This site asks a binder to satisfy several kinds of chemistry at once: a glycine-rich stretch whose exposed backbone offers hydrogen-bonding groups, aromatic rings that need broad nonpolar cover, and scattered acidic side chains that favor positive charge. The target was an SMI1/KNR4 family protein from Stenotrophomonas, of which the sequence may be one domain. Structures and binding effects alike were computed; nothing was measured.

Target sequence: MPQCVDDLIYVIRPYWHPSHNRPSQGLGPLEEALGRALPTDLKAFLLWSGGGQGCFPEGYMQLWEPAAIVPLNQGYQVQRYLGPDVVGFGTDGGPTLLALDYRTGLSPTVAAVDLGDLDTSCMKEVAPDFSTLLRKYLSGDITNRNLFP
Starting binder, a 69-residue minibinder: DKIERIISIALPNIRLALKFGMDLEQAVRRQLRWLIKAFKRFGGIDEEDARKLAEEVIEKFREIVEKKQ

Co-folded model of the target and the binder:
């Protein structure tokens, strides 16, 4: 929900540290480079935050800056191992990649997978969308321990 | 090899944590925790050797980021 992104920002602010390296030309160049549209909630969040990190009570995550998304996907070889329909956008600050999973359609889910063991059989859906991922970090439904037990 | 891939994950994590405002001690401590576990799980080494390797990696990465290259 579009208004849920503003509400999301409000409730996560005590835990979220944006980079503020916001793209000056919007996210069109990133979407062109990826060859696909980003979800509306993630786009709104990136336009506000740039990248950033969430230091939640039981969990931690890093959201990559827009300019870093393509180079980091290339460096970790995400598409080579997981195919063209999986796009990394962050980590748990450890070995767990957080990625958009477009294999189910144009509206991707969020998956987690170990960067040391990139295999589609090891991917796990952790949220239906980016907003829900962050709300799960807030609630403690997602923790670093349960992402990399 | 898997050990090299595991090690390669930690430095970007540290650099991004610092860029986003985390202090260095917290940034490196977060990597130490999972590296020990990962070295045991994927490296096939015992906890004592995994901890020693993880601490050596962290000391090297601390030096790299403190030099501000």
């Amino acid at each position: 929900m579009p208004q849920c992104v503003d509400d999301l920002i409000y409730v996560i602010r005590p835990y979220w540290h944006p980079s503020h390296n916001r793209p000056s030309q919007g996210l069109g160049p990133l979407e062109e480079a990826l060859g696909r549209a980003l979800p509306t909630d993630l786009k709104a969040f990136l336009l506000w935050s740039g990248g950033g990190q969430g230091c939640f009570p039981e969990g931690y995550m890093q959201l990559w800056e827009p300019a870093a998304i393509v180079p980091l996907n290339q460096g970790y070889q995400v598409q080579r191992y997981l195919g063209p329909d999986v796009v990394g956008f962050g980590t748990d600050g450890g070995p767990t990649l957080l990625a958009l999973d477009y294999r189910t359609g144009l509206s991707p889910t969020v998956a987690a997978v170990d960067l040391g063991d990139l295999d589609t059989s090891c991917m796990k859906e952790v949220a239906p969308d980016f907003s829900t991922l962050l709300r799960k970090y807030l609630s403690g439904d997602i923790t670093n321990r349960n992402l990399f037990p | 090899d898997k050990i090299e891939r595991i090690i390669s994950i930690a430095l970007p994590n540290i650099r991004l944590a610092l860029k986003f405002g985390m202090d260095l001690e917290q940034a490196v401590r977060r990597q130490l925790r999972w590296l020990i576990k990962a070295f045991k799980r994927f490296g096939g080494i015992d906890e004592e050797d995994a901890r020693k390797l993880a601490e050596e990696v962290i000391e090297k990465f601390r030096e790299i980021v403190e030099k501000k290259q």

On the target, G93 and G94 form the exposed backbone stretch, with P95 beside them. Y60 and F148 supply aromatic surface, and E65, D114 and D117 supply negative charge. The starting binder, which served as the first baseline, met this surface with its first two helices and the loop between them. A round's mutations were carried forward only when its variant became the new baseline.

The first round combined Q31H and K37I, both on the binder's second helix. Against the target, this variant was predicted to perform far worse than the baseline, which was kept. Q31 had hydrogen-bonded to the backbone of G93, while K37 had bonded to the backbone of F148 and packed against that residue. The model gave no dependable placement for the variant, so its new contacts could not be read. Isoleucine cannot form the side-chain hydrogen bond that lysine made, which may have contributed.

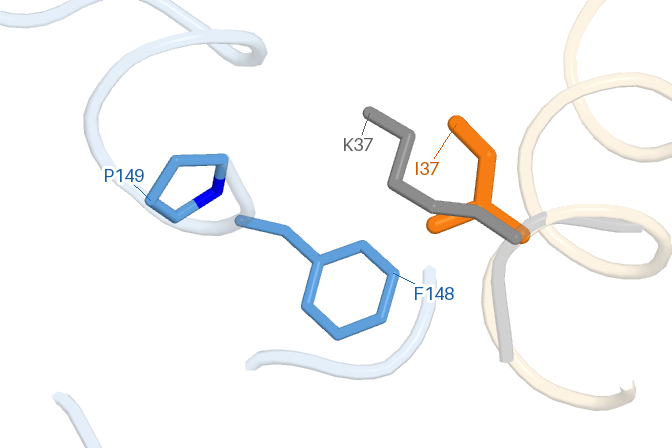
K37I laid onto the baseline pose near F148 and P149, with the old side chain in gray, the new one in orange and the target's residues in blue. Only one of the repeated predictions is pictured each time, with dashes for its possible hydrogen bonds; the text follows the consensus of the predictions, so the two can differ.

The second round paired L16T with F20A on the first helix. Under L16T and F20A, the predicted affinity moved upward, and the variant became the baseline. L16 had packed on Q62, and T16 still did. F20 had covered S19, G51, G52, Q53 and E65; A20 kept only G52 and Q53, and the backbone hydrogen bond from position 20 to Q53 was lost. Elsewhere, P12 gained packing on L72 and N13 a hydrogen bond to T91. A smaller residue at position 20 may have let the helix settle better, though the two mutations were not separated.

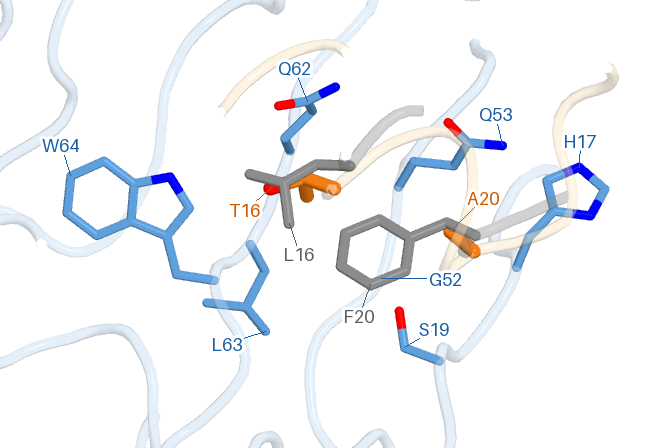
L16T and F20A beside the target's H17, S19, G52, Q53, Q62, L63 and W64.

Next came A17S on the first helix with W34F on the second. Benchmarked against the baseline, this variant ranked far lower for predicted binding, and the baseline stood. A17 had made only slight contact with Q53, Y60 and Q62, whereas S17 hydrogen-bonded to Y60 and Q62. W34 had packed on G94, P95 and F148; F34 reached G93 but lost F148. Phenylalanine's smaller ring probably covered this patch less fully, and the added serine bonds did not make up for the change.

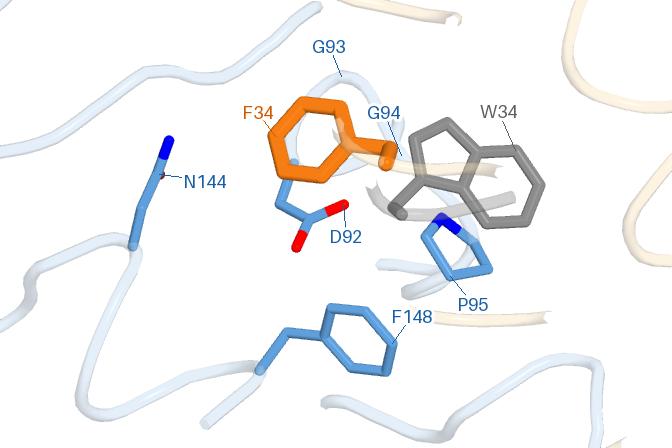
W34F beside the target's D92, G93, G94, P95, N144 and F148.

The fourth round tested N13Y, on the first helix, with M22K, in the loop. Together, N13Y and M22K appeared to impair predicted binding severely, and neither was kept. N13 had been a hub: its side chain hydrogen-bonded to T91 and to the backbone of G93 and G94, and its own backbone bonded to Q62. M22 had packed on Q53 and Y60. No trustworthy pose emerged for the variant. Tyrosine is much bulkier than asparagine and may not have fitted so closely held a position.

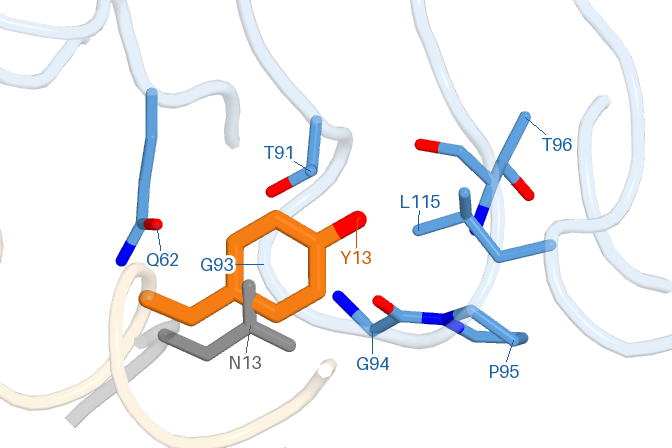
N13Y laid onto the baseline pose near Q62, T91, G93, G94, P95, T96 and L115.

Three first-helix mutations followed: S8Y, K19H and A20D. Introducing them into the binder was predicted to lower its affinity for the target by a large margin, so the baseline remained. Y8, like S8, made only light contact with Y76. K19 had formed a salt bridge with E65; H19 instead packed on S19 and hydrogen-bonded to N21 of the target. D20 gained hydrogen bonds around S19 and Q53, but P12 lost L72 and M22 lost Q53. The missing charge pair with E65 is a plausible part of the cost.

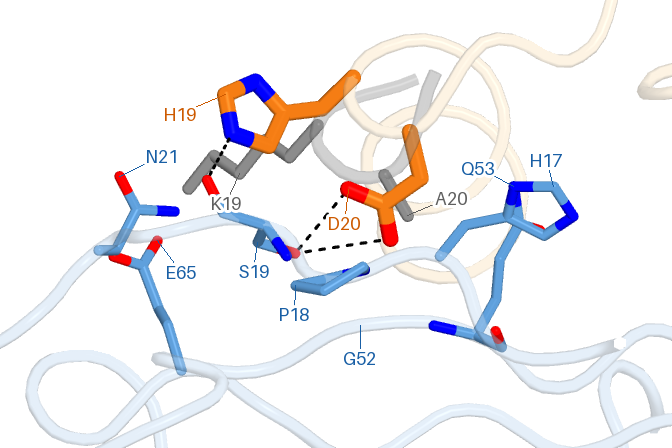
K19H and A20D beside the target's H17, P18, S19, N21, G52, Q53 and E65.

The sixth round joined R5F and A17S, on the first helix, to W34F on the second. R5F, A17S and W34F vs. the baseline: far weaker, by prediction, and the baseline was retained. R5 had hydrogen-bonded to the backbone of Y76 and L115 and packed on G116 and L118. Phenylalanine has no side-chain group to replace those bonds, a likely weakness here. The variant's own pose was too uncertain to show what became of any of the three positions.

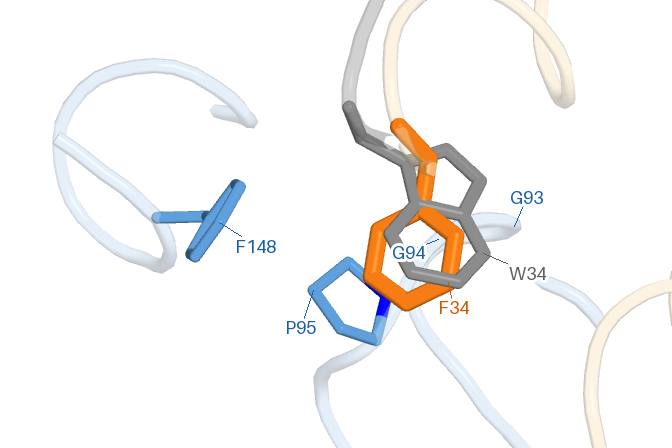
W34F laid onto the baseline pose near G93, G94, P95 and F148.

K37R and F42Y, both on the second helix, were then tried together. Against the target, the variant was predicted to perform about on par with the baseline, which was left unchanged. R37 still packed on F148 and hydrogen-bonded to backbone there, though to F148 rather than P149. Y42 kept the packing on D114 that F42 had provided, adding a hydrogen bond to it and packing on D117. Arginine's retained positive charge and length probably explain why position 37 tolerated the change.

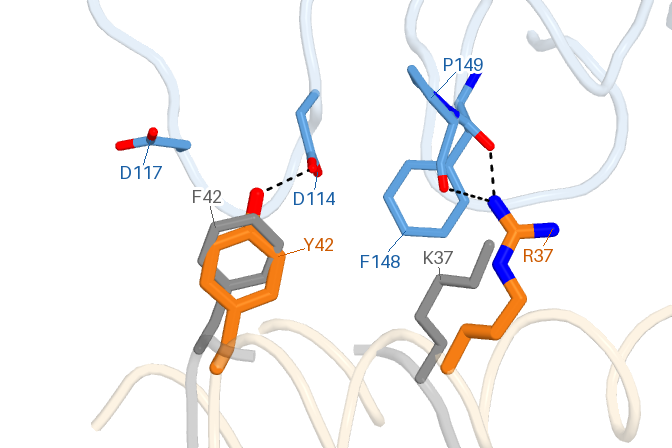
K37R and F42Y beside the target's D114, D117, F148 and P149.

The eighth round placed A17V on the first helix and K37H on the second. Under A17V and K37H, the predicted affinity moved sharply downward, and both were dropped. A17 had only skimmed Q53, Y60 and Q62, while K37 had packed on F148 and hydrogen-bonded to the backbone of P149. The model did not settle on a reliable pose. Histidine is shorter than lysine and usually uncharged, so it may have been a poor substitute, but valine's share of the loss is unknown.

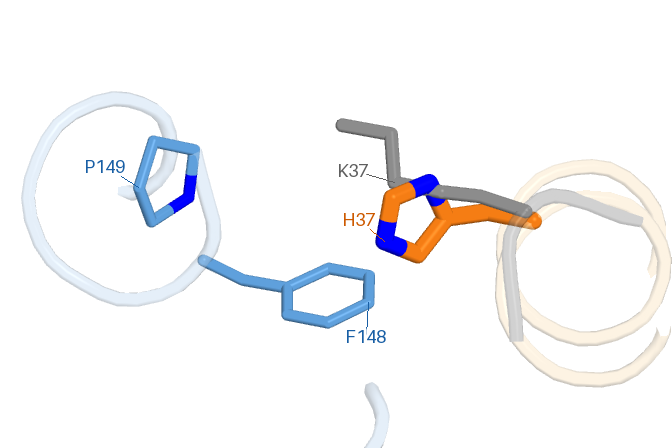
K37H laid onto the baseline pose near F148 and P149.

A20S, on the first helix, was next combined with R41N, on the second. Benchmarked against the baseline, the variant ranked far lower in predicted binding and was not adopted. S20 kept the packing on G52 and Q53 and added a hydrogen bond to the target's S19. R41 had packed on F148, but N41 merely grazed F148 and P149, and K19 lost its packing on E65. Asparagine's shorter side chain probably could not cover F148 as arginine had.

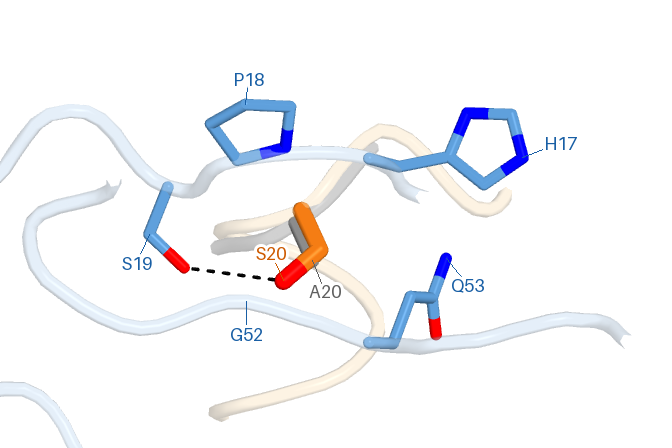
A20S beside the target's H17, P18, S19, G52 and Q53.

The tenth round combined T16V, on the first helix, with K40M and F42H, on the second. The trio T16V, K40M and F42H appeared to improve predicted binding, and the variant became the new baseline. V16 packed on Q62 as T16 had. Position 40 had no steady target contact before or after. F42 had packed on D114, whereas H42 hydrogen-bonded to it. That polar contact with an acidic residue may have helped, but the round did not isolate it. K19 lost its packing on E65.

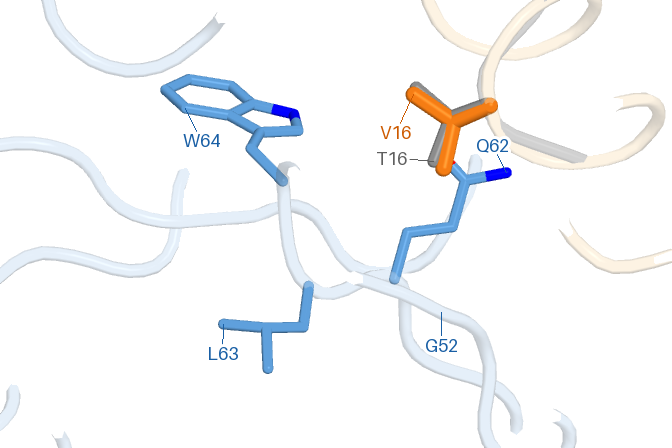
T16V beside the target's G52, Q62, L63 and W64.

A17S and A20L on the first helix were then joined by V28L on the second. Introducing this set was predicted to lower the binder's affinity greatly, and the baseline held. S17 hydrogen-bonded to Q62. L20 packed on G52, Q53 and Q62 and regained a backbone hydrogen bond to Q53. Position 28 touched nothing steadily in either form. Around them, I9 left P95, P12 left L72, and N13 lost its backbone bond to Q62, all three turning to Y76. Leucine's added bulk may have pushed the first helix out of place.

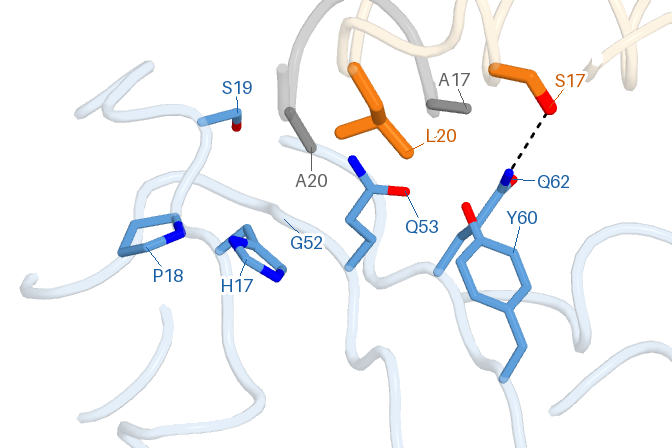
A17S and A20L beside the target's H17, P18, S19, G52, Q53, Y60 and Q62.

Another round set P12I on the first helix against W34F on the second. P12I with W34F vs. the baseline: far weaker, in the model's estimate, so neither was carried forward. The whole binder shifted. I12 packed on Y76 instead of L72, and F34 packed on P95 and G116 where W34 had covered G94, P95 and F148. N13 gave up its hydrogen bonds to Q62 and T91. The smaller aromatic ring may have anchored the second helix less well, but P12I could equally have driven the shift.

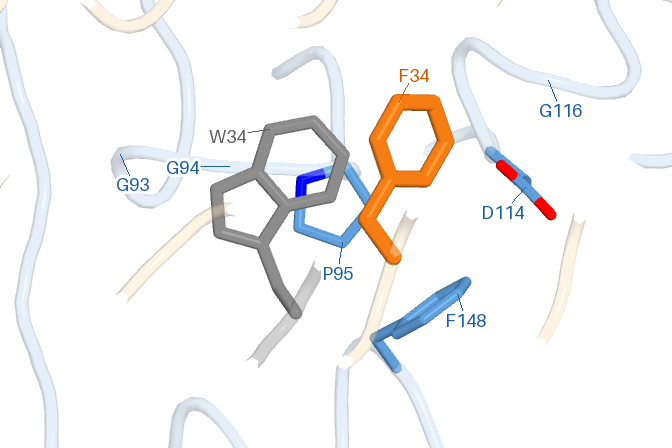
W34F beside the target's G93, G94, P95, D114, G116 and F148.

R5F, on the first helix, was paired with W34F, on the second. Against the target, the variant was predicted to perform far worse than the baseline, which did not change. F5 packed on L115 but lost the hydrogen bonds that R5 had made to the backbone of Y76 and L115. F34 moved away from G94, P95 and F148 to pack on Y60, G93 and N144, and the pose shifted. Replacing a polar, charged side chain with a nonpolar one probably cost the first helix an anchor.

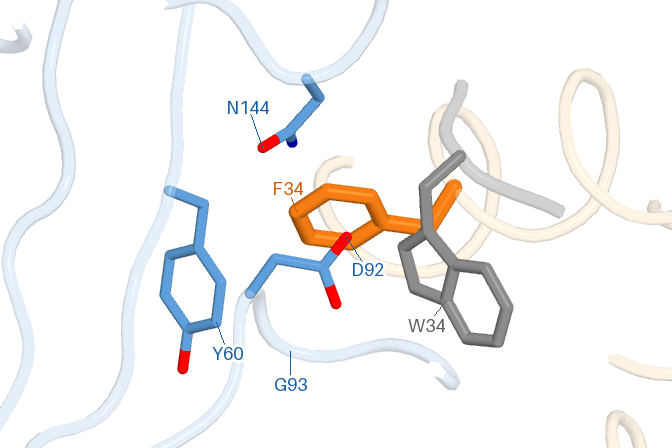
W34F with the baseline binder laid onto the new pose, beside Y60, D92, G93 and N144.

N13E, on the first helix, was tested with Q31T and K37V, on the second. Under N13E, Q31T and K37V, the predicted affinity fell steeply, and the set was rejected. All three original residues had hydrogen-bonded to target backbone: N13 to G93 and G94, Q31 to G93, and K37 to F148 and P149. The variant had no pose firm enough to compare. Valine cannot make a side-chain hydrogen bond, so at least one of these links was probably lost.

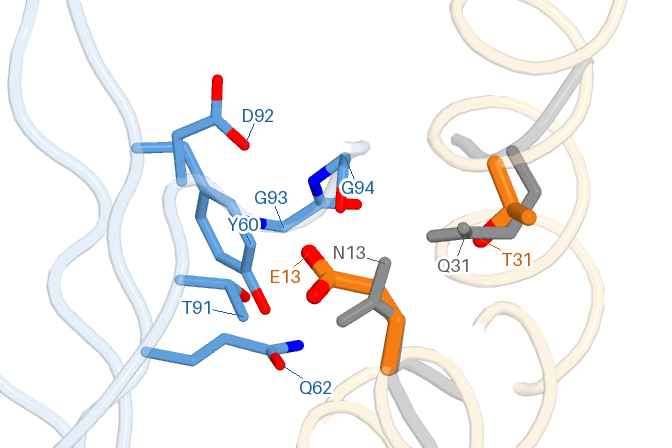
N13E and Q31T laid onto the baseline pose near Y60, Q62, T91, D92, G93 and G94.

K2E and K19L, on the first helix, were combined with R30H, on the second. Benchmarked against the baseline, the variant ranked lower for predicted binding, a plain loss rather than a large one, and the baseline stayed. K2 had formed a salt bridge with D117 and hydrogen-bonded to the backbone of G116; E2 had no steady contact. K19 had paired with E65, which L19 only brushed. H30 still packed on Y60, as R30 had. Removing positive charge beside two acidic residues is the likeliest reason for the decline.

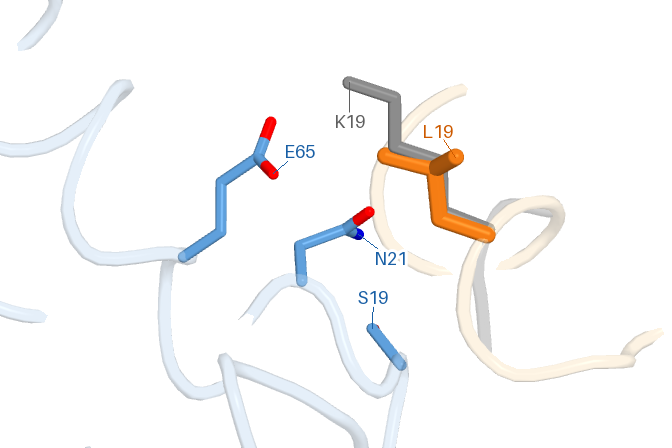
K19L beside the target's S19, N21 and E65.

P12I and A20L, both on the first helix, were then introduced together. The pair P12I and A20L appeared to impair predicted binding badly, and the baseline was kept. I12 left L72 for G75 and Y76. L20 held G52, reached Q62 and gained a backbone hydrogen bond to Q53. The pose shifted: I9 moved from P95 to Y76, and N13 lost its backbone bond to Q62. Both replacements were bulky and nonpolar, and may together have displaced the helix.

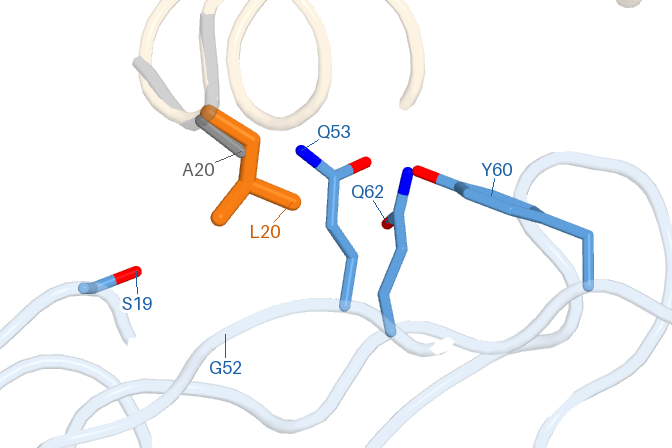
A20L with the baseline binder laid onto the new pose, beside S19, G52, Q53, Y60 and Q62.

A20L, on the first helix, also met W34F, on the second. Introducing both was predicted to lower the binder's affinity greatly, and neither was adopted. L20 kept G52 and Q53 and added S19; F34 kept G94, P95 and F148 and added D92 and G93. The mutated positions therefore do not explain the result. Elsewhere, K2 lost its salt bridge with D117, R5 its hydrogen bond to the backbone of Y76, and I9 its packing on P95. Those losses may account for part of it.

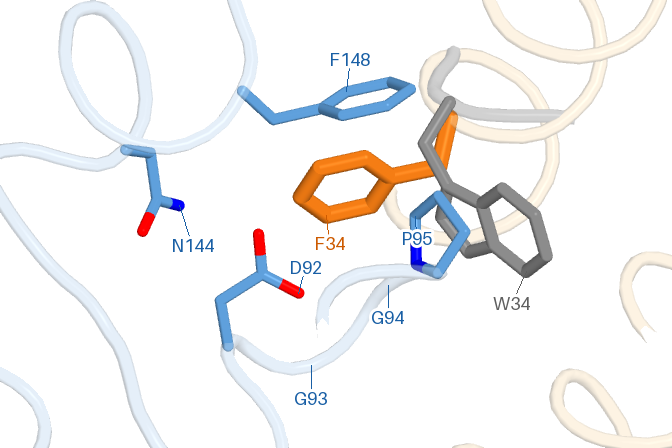
W34F beside the target's D92, G93, G94, P95, N144 and F148.

The best design was thus the baseline set in the tenth round, predicted to bind better than the starting binder and differing from it by L16V, F20A, K40M and F42H.

Best design: DKIERIISIALPNIRVALKAGMDLEQAVRRQLRWLIKAFMRHGGIDEEDARKLAEEVIEKFREIVEKKQ

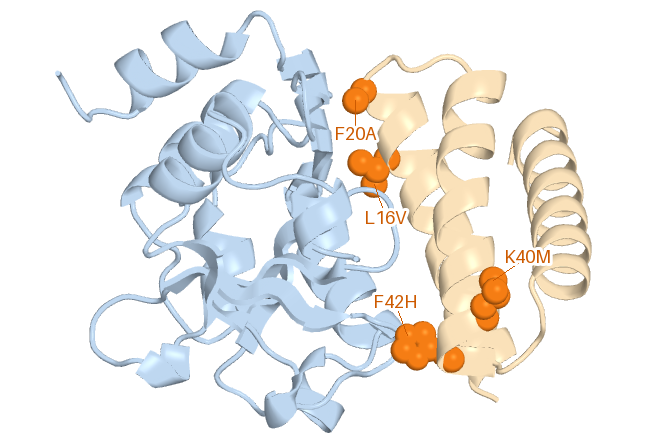
The whole complex, with the target in pale blue, the binder in pale orange and the side chains changed from the start as orange spheres.

Taken together, the predictions favor a binder that meets the exposed backbone with polar side chains: N13 and Q31 at G93 and G94, and R5 at Y76 and L115. They favor positive charge near acids, with K2 facing D117 and K19 facing E65. Position 37 appears to need a long, positively charged side chain beside F148 and P149, since arginine was tolerated while isoleucine, histidine and valine all appeared in much weaker variants. R41 adds cover over F148.

Tryptophan is the safest choice at position 34, where phenylalanine failed in every combination tried, even when its local contacts survived. Position 20 favors alanine: its arrival coincided with a gain, while aspartate, serine and leucine all accompanied large losses. Serine's failure means that size alone cannot be the rule. Proline at 12 and alanine at 17 are also best left alone, valine suits position 16, and histidine at 42 can address D114. Since every round combined mutations, these remain preferences for a position, not proven effects of single changes. What the predictions most advise avoiding is trading the polar and charged anchors for nonpolar side chains, or judging a mutation by its local contacts alone.